# Fitting an antibody Fv to a CheY-like protein

An isoleucine on a surface loop marks this site on a CheY-like chemotaxis protein from Flavobacteriales. A proline and a helix-borne isoleucine lie nearby, with charged and polar residues around them.

Target sequence: MSYHRILQIDDDSDDCELFLEALEAVSTVNYTAIYNPIEALRKLLQKEIEPDIIFLDLNMPIMSGIEFLTEIKKDIKLREIPIIIYSTSQLEDIIREAKEYGAQDFISKPNNFNELKNILKQYVVAD

Starting Fv: VH: QVQLVQSGAEVKKPGASVKVSCKAFGYTFIDHRMHWVRQAPGQGLEWVGWIQPELDIIMYAQKFQGRVTMTRDTSISTAYMELSRLRSDDTAVYYCARLDNDDKPLDIWGQGTMVTVSS VL: DIQMTQSPSSVSASVGDRVTIACRASESIRMMLNWYQQRPGKAPQLLIYAASSLQSGVPSRFSGSGSGTDFTLTINSLQPEDFATYYCQQARLTPYTFGGGTKLEIK

Co-folded model of the target and the binder:
């Protein structure tokens, strides 16, 4: 499956810049970054943005990724959007918790730019 | 004038509930998260949680989960914090505090509400 | 939860002295550290946010520094109104924990 409208929710602008750079190296899909999870929820609820997949950081100051999952799953239409956790954690308990709260997948942020490109190809390059 | 005005002091018995109000003046209430912070006598500050008034999104410190309820009435620009099953160690001054924006923290504080829990 | 350790717990100083207060986080909080002043019987007041940014109306004798886990509040040339308790607070992850406080007393 190949996605075309990517939303990244992550308070770290450097991580967003790296993600976008890798995404642009492998695709021409639409990309939006939002650093504030409350702003993201507002825009999603008001249909100001309509992503077909969300990449979500776990450790954010205003609201954690787990808390964001809880809120977005309350809306009957928004809960259908695939949410991929994109986080520095590799702990099995955290991965299990994220999936229990409705994340479709969990990606540990790679240390290598080529690895990031290969990961993103799985989502944005057609089979 | 931007200010937060809280309800008056309360004396409660263990097991009761208390509801503290915090009325906002001089700014757009729904644009700012409201935090609740408490301070036991002679002790430091302890974060209880926050509410986003526009969306009714609420975060509680895990310690208070299940005993605290935060609500608001946007028509009167008022936030509420209710703490149930009170214990003597809940005796504290309870503050509401406005978050200015995501880059600036709690810039306006209410005067505090003393809640005393004694048998 | 992120633990915040303040030191010293109290300090005695004279008007005109320079005082430093340390705050250490149990894990990196980047620059997301705030300082509050609380005078006896009053609500806390914001002094410094984002580790080093001075809140509007706060005298320039106050300054903050640090990043990651180690932070410092400095008060240059103490004034009589500066005798209060000071708290750091991390804003990186909930619960937004405070340090234990540093009481600044007149000598």
């Amino acid at each position: 499956m190949s996605y075309h409208r990517i939303l990244q929710i992550d308070d770290d602008s450097d991580d967003c810049e790296l993600f976008l750079e890798a995404l642009e190296a492998v695709s021409t899909v639409n990309y939006t970054a939002i650093y504030n999870p409350i702003e993201a929820l507002r825009k999603l609820l008001q249909k100001e943005i309509e992503p077909d997949i969300i990449f979500l950081d776990l450790n954010m100051p205003i609201m954690s990724g787990i808390e964001f999952l809880t809120e977005i799953k309350k809306d009957i239409k928004l809960r259908e959007i695939p949410i991929i956790i994109y986080s520095t954690s590799q702990l099995e308990d955290i991965i299990r918790e994220a999936k229990e709260y409705g994340a479709q997948d969990f990606i540990s942020k790679p240390n290598n730019f080529n690895e990031l490109k290969n990961i993103l190809k799985q989502y944005v390059v057609a089979d | 004038q931007v200010q937060l005005v809280q309800s008056g002091a309360e004396v409660k018995k263990p097991g009761a509930s208390v509801k503290v109000s915090c009325k906002a003046f001089g700014y757009t209430f729904i644009d700012h998260r409201m935090h609740w912070v408490r301070q036991a006598p002679g002790q430091g500050l302890e974060w209880v949680g926050w509410i986003q008034p526009e969306l009714d999104i609420i975060m509680y410190a895990q310690k208070f989960q299940g005993r605290v309820t935060m609500t608001r009435d946007t028509s009167i620009s008022t936030a509420y914090m209710e703490l149930s099953r009170l214990r003597s160690d809940d005796t504290a001054v309870y503050y509401c505090a406005r978050l200015d924006n995501d880059d600036k923290p709690l810039d306006i504080w209410g005067q505090g509400t003393m809640v005393t829990v004694s048998s | 939860d992120i633990q915040m350790t303040q030191s010293p717990s109290s300090v005695s100083a004279s008007v005109g002295d320079r005082v430093t207060i340390a705050c250490r986080a149990s894990e990196s909080i980047r620059m997301m550290l705030n300082w509050y002043q609380q005078r006896p019987g009053k609500a806390p007041q914001l002094l410094i946010y984002a580790a080093s940014s001075l809140q509007s109306g706060v005298p320039s004798r106050f300054s903050g520094s640090g990043s990651g886990t180690d932070f410092t509040l400095t008060i240059n040339s103490l004034q009589p109104e500066d005798f209060a308790t000071y708290y750091c607070q991390q804003a990186r992850l909930t619960p937004y924990t405070f340090g234990g406080g540093t009481k600044l007393e007149i000598k």

All structures here, and all verdicts on binding, come from computation rather than measurement. Numbering runs sequentially along each chain. Antibody residues carry a VH or VL label, and the rest belong to the target.

## The VH face and the edge of CDR-L3

Trial 1 makes VH R33I in CDR-H1, where the starting arginine rests against target Ile38 and Ile62. The predicted effect is a tighter hold, and this variant becomes the current lead. The isoleucine only grazes those residues. VH Trp50 gains a hydrogen bond to the Ile62 backbone, while VL Tyr96 loses its contacts with Pro61. The benefit may come from removing a long, charged side chain from a nonpolar patch.

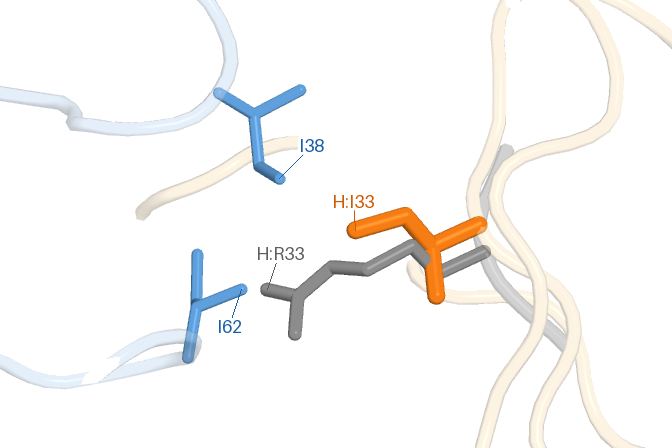
VH R33I beside target Ile38 and Ile62, with the old side chain gray, the new one orange and target residues blue. Throughout, dashed lines are the polar contacts of just the one model drawn; some don't hold up in repeat predictions, and the text doesn't count them.

Trial 2 combines VH M59N + VL R92G. The methionine lies against target Glu67, and the arginine against target Asn59. Modelling suggests far poorer binding, so the lead stays. The new asparagine hydrogen-bonds to Glu67, the glycine hardly reaches Met60 and Pro61, and VH Trp50 loses its backbone bond. One new polar contact apparently cannot replace the lost packing, though neither mutation can be blamed alone.

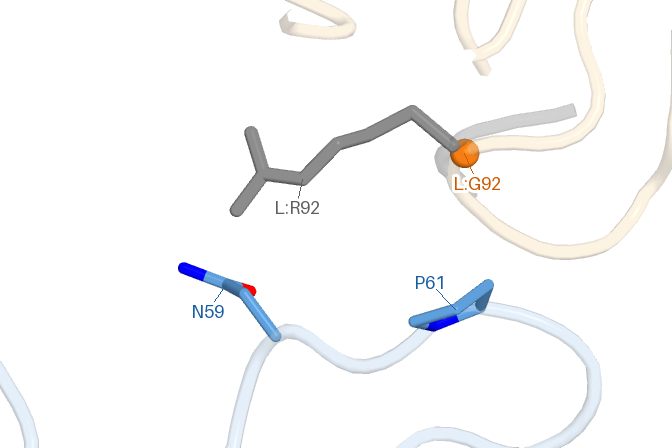
VL R92G with target Asn59 and Pro61.

Trial 3, VH E54A, replaces a CDR-H2 glutamate that lies along target Arg42 and forms a salt bridge with it. The expectation is weaker binding, and the glutamate is kept. Alanine makes no lasting contact, probably because it has neither the reach nor the charge to engage the arginine.

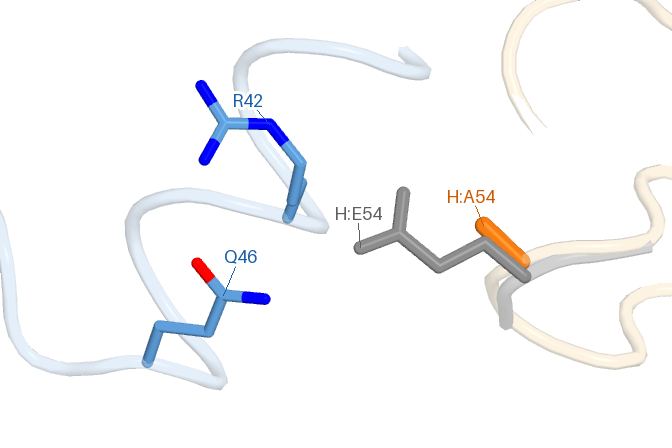
VH E54A with target Arg42 and Gln46.

Trial 4 pairs VH I58D + VL R92I. The VH isoleucine has no consistent target contact, while the VL arginine leans on target Asn59. The variant shows a large loss of predicted affinity and is dropped. It has no reliable modelled placement, so contacts cannot explain the result. Both trials that remove VL Arg92 fare badly, but each carries a second mutation.

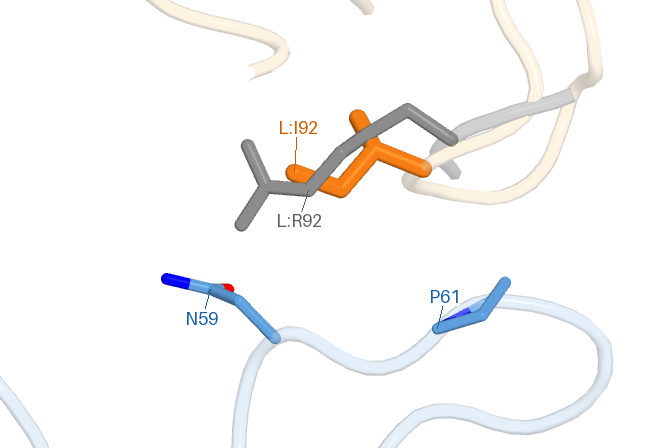
VL R92I with target Asn59 and Pro61.

Trial 5 tests VH W50M in CDR-H2. The tryptophan spans Ile38 and Ile62 and hydrogen-bonds to the Ile62 backbone. This mutation is predicted to leave the Fv binding much less tightly than the lead. Methionine still touches Ile62, and VH Met59 picks up Met63, but the Ile38 contact and the hydrogen bond disappear. A flexible thioether seems a poor substitute for a broad ring with an NH donor.

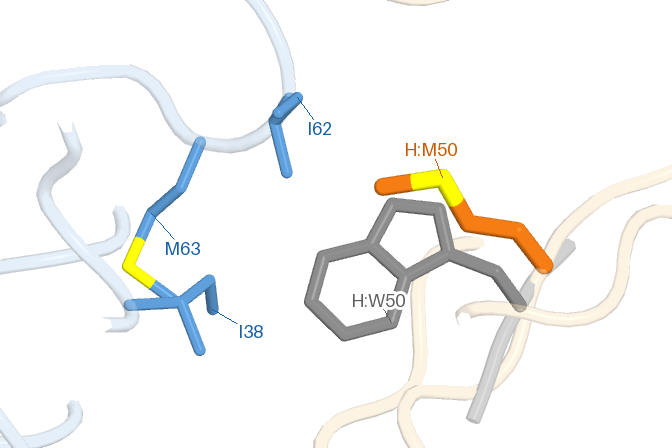
VH W50M with target Ile38, Ile62 and Met63.

## Along CDR-L3

Trial 6 makes VL L93S + VL T94P. The leucine sits against target Asn59, and the threonine hydrogen-bonds to Glu67. The model says the interface weakens greatly, so neither is kept. Serine loses touch with the target, proline rests on Glu67, and the Fv shifts. VH Trp50 moves from Ile62 to Glu67, VH Ile33 settles against Ile62, and VL Arg30 loses its salt bridge to Asp11. Lost leucine packing or a stiffer loop could drive this rearrangement.

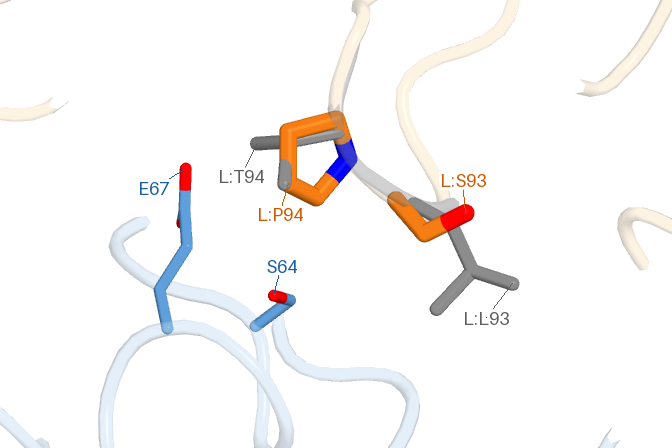
VL L93S + VL T94P with target Ser64 and Glu67, the old binder laid onto the new pose.

Trial 7 introduces VL A91D, where alanine just brushes Pro61. The computed hold is about the same, and the lead is unchanged. Aspartate also makes only glancing contact, which suggests that this position contributes little directly.

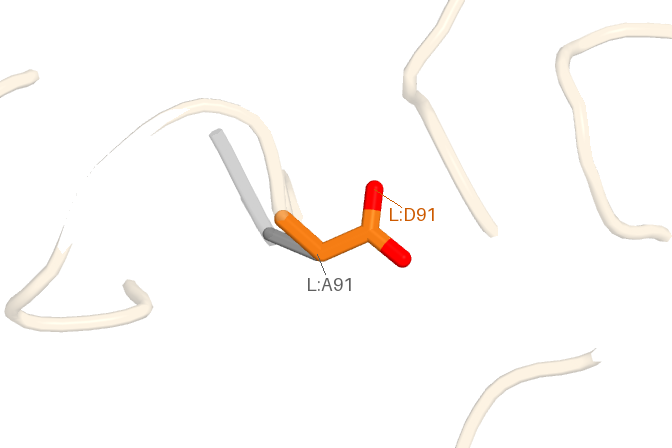
VL A91D, with no target residue close enough to be drawn.

Trial 8 joins VH L55I + VL Y96W. The leucine lies against Arg42, and in the current lead the tyrosine hydrogen-bonds to the Ile62 backbone. The calculation points to poorer binding, and the pair is set aside. Isoleucine preserves the Arg42 contact and VL Thr94 gains one with Ile62, but tryptophan only skims Ile62. Losing the tyrosine's hydrogen bond is a plausible cause, although it is not tested separately.

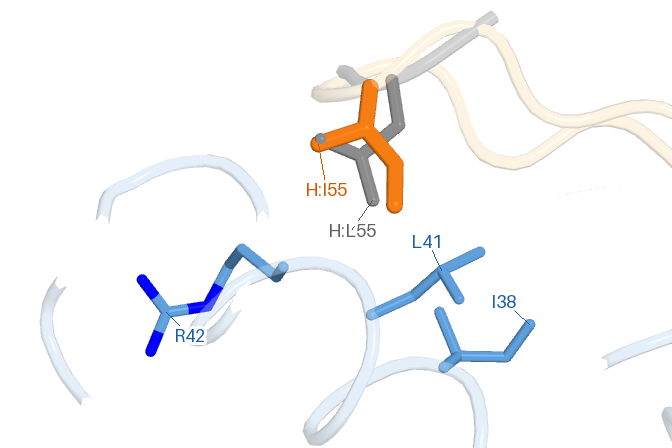
VH L55I with target Ile38, Leu41 and Arg42.

## Facing the Ile38–Arg42 helix

Trial 9, VH I33Y, replaces the isoleucine that lightly touches Ile38 and Ile62. Binding is expected to weaken sharply, so isoleucine stays. No dependable bound arrangement emerges. Since isoleucine outranks both arginine and tyrosine, the space may best suit a compact nonpolar side chain.

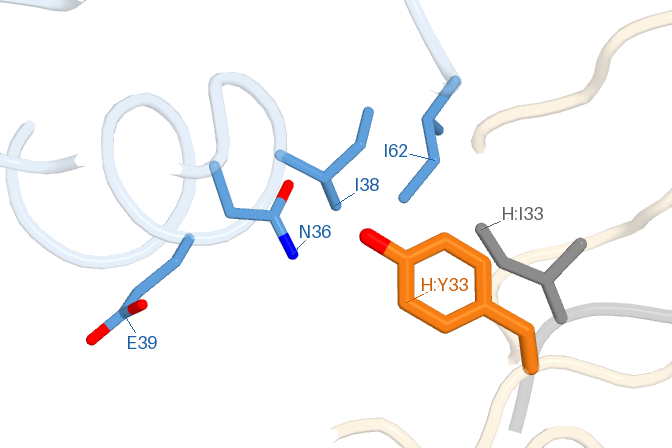
VH I33Y with target Asn36, Ile38, Glu39 and Ile62.

Trial 10 makes VH W50L + VH L99Q, changing the tryptophan that bridges Ile38 and Ile62 and a CDR-H3 leucine that also meets Ile62. Predicted affinity falls steeply, and the lead stands. The model cannot place this Fv with confidence. Reduced nonpolar cover around Ile62 would fit the VH W50M result, but the share of each mutation is unknown.

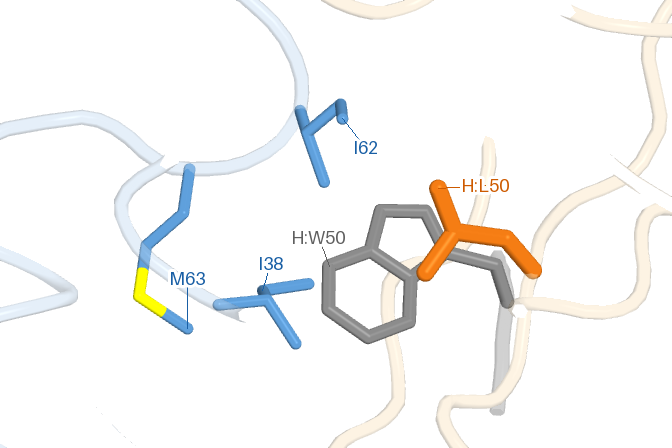
VH W50L with target Ile38, Ile62 and Met63.

Trial 11 combines VH L55W + VL T94F, replacing the leucine against Arg42 and the threonine bonded to Glu67. The modelled Fv binds far less tightly, and both mutations are discarded. Its position on the target is uncertain, so crowding by either aromatic ring remains conjecture.

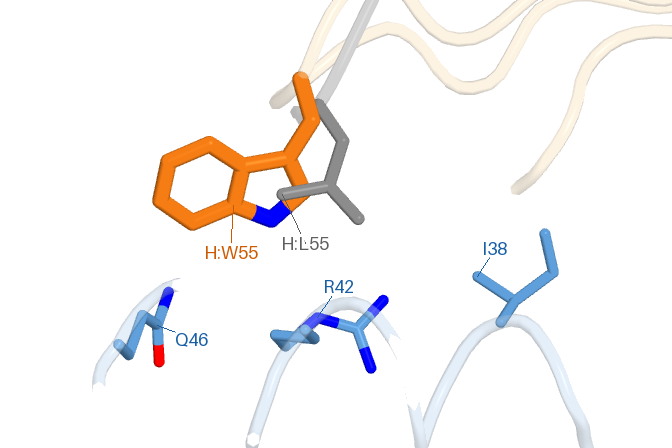
VH L55W with target Ile38, Arg42 and Gln46, the variant laid onto the earlier design's pose.

Trial 12 changes only the leucine beside Arg42, with VH L55H. The model reports a much weaker interface, and leucine remains. Again there is no trustworthy structure to inspect. An aliphatic side chain may fit along the arginine's hydrocarbon stem better than a ring does, consistent with isoleucine keeping that contact in trial 8.

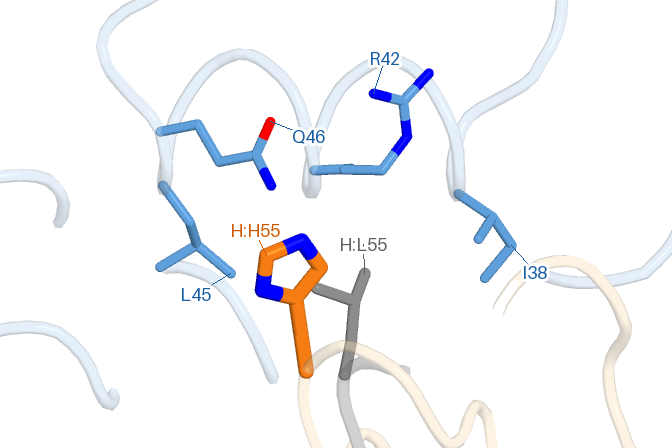
VH L55H with target Ile38, Arg42, Leu45 and Gln46.

## Around the Pro61–Ile62 loop

Trial 13 makes VH K104F + VL M32Y. The CDR-H3 lysine has no stable target contact, and the CDR-L1 methionine rests on Pro61. The predicted hold is tighter, and the pair joins VH R33I in the current lead.

Phenylalanine covers Asn36, Pro61 and Ile62, while tyrosine keeps the Pro61 contact and hydrogen-bonds to Asp11. VH Ile33 closes on Ile38, and hydrogen bonds form from VH Glu54 to Gln46 and from the VH Asn101 backbone to Asn36. VH Trp50 and VL Tyr96 both lose their bonds to the Ile62 backbone. Aromatic packing and the new polar contacts plausibly outweigh those losses, but the credit belongs to the pair.

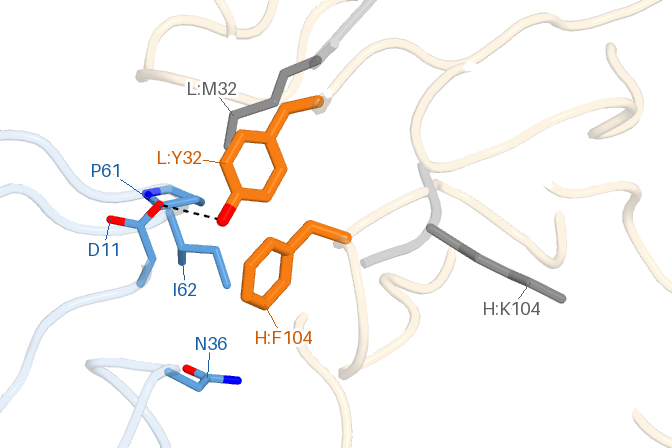
VH K104F + VL M32Y with target Asp11, Asn36, Pro61 and Ile62.

Trial 14 tests VL T94M, where the threonine now lies against Ile62. Modelling suggests better binding, and the mutation is carried forward. Methionine touches the same residue, so the contacts alone do not explain the gain. Its flexible nonpolar chain may fit Ile62 more closely. Proline and phenylalanine are more rigid, but they were tried here only alongside other mutations, on an earlier lead.

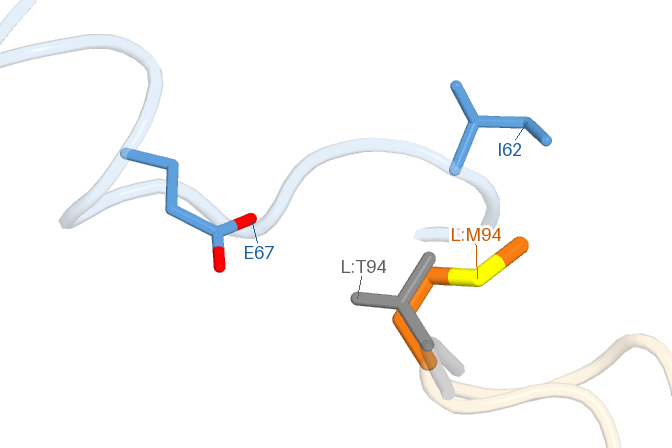
VL T94M with target Ile62 and Glu67.

## The whole interface

The best design overall is VH R33I + VH K104F + VL M32Y + VL T94M, with predicted binding far better than that of the start.

Final Fv: VH: QVQLVQSGAEVKKPGASVKVSCKAFGYTFIDHIMHWVRQAPGQGLEWVGWIQPELDIIMYAQKFQGRVTMTRDTSISTAYMELSRLRSDDTAVYYCARLDNDDFPLDIWGQGTMVTVSS VL: DIQMTQSPSSVSASVGDRVTIACRASESIRMYLNWYQQRPGKAPQLLIYAASSLQSGVPSRFSGSGSGTDFTLTINSLQPEDFATYYCQQARLMPYTFGGGTKLEIK

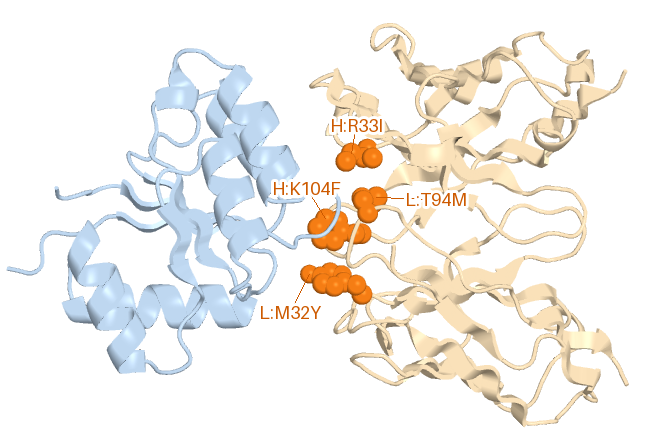
The final complex, with the target pale blue, the binder pale orange and side chains that differ from the start as orange spheres.

The predictions favor a nonpolar enclosure around target Ile38, Pro61 and Ile62. It comes from a compact isoleucine at VH 33, aromatic rings at VH 50, VH 104, VL 32 and VL 96, and the hydrophobic chains of VH Leu99 and VL Met94. At the rim, they favor complementary charge and hydrogen bonding: VH Glu54 toward Arg42 and Gln46, VL Tyr32 toward Asp11, and VL Arg30, never varied here, toward Asp11 and Asp12. Keeping VL Arg92 and VL Leu93 against target Asn59 also looks prudent, though that evidence comes from paired mutations.

The predictions argue against arginine or tyrosine at VH 33, a smaller side chain in place of VH Trp50, loss of the acid at VH 54, and a ring in place of VH Leu55.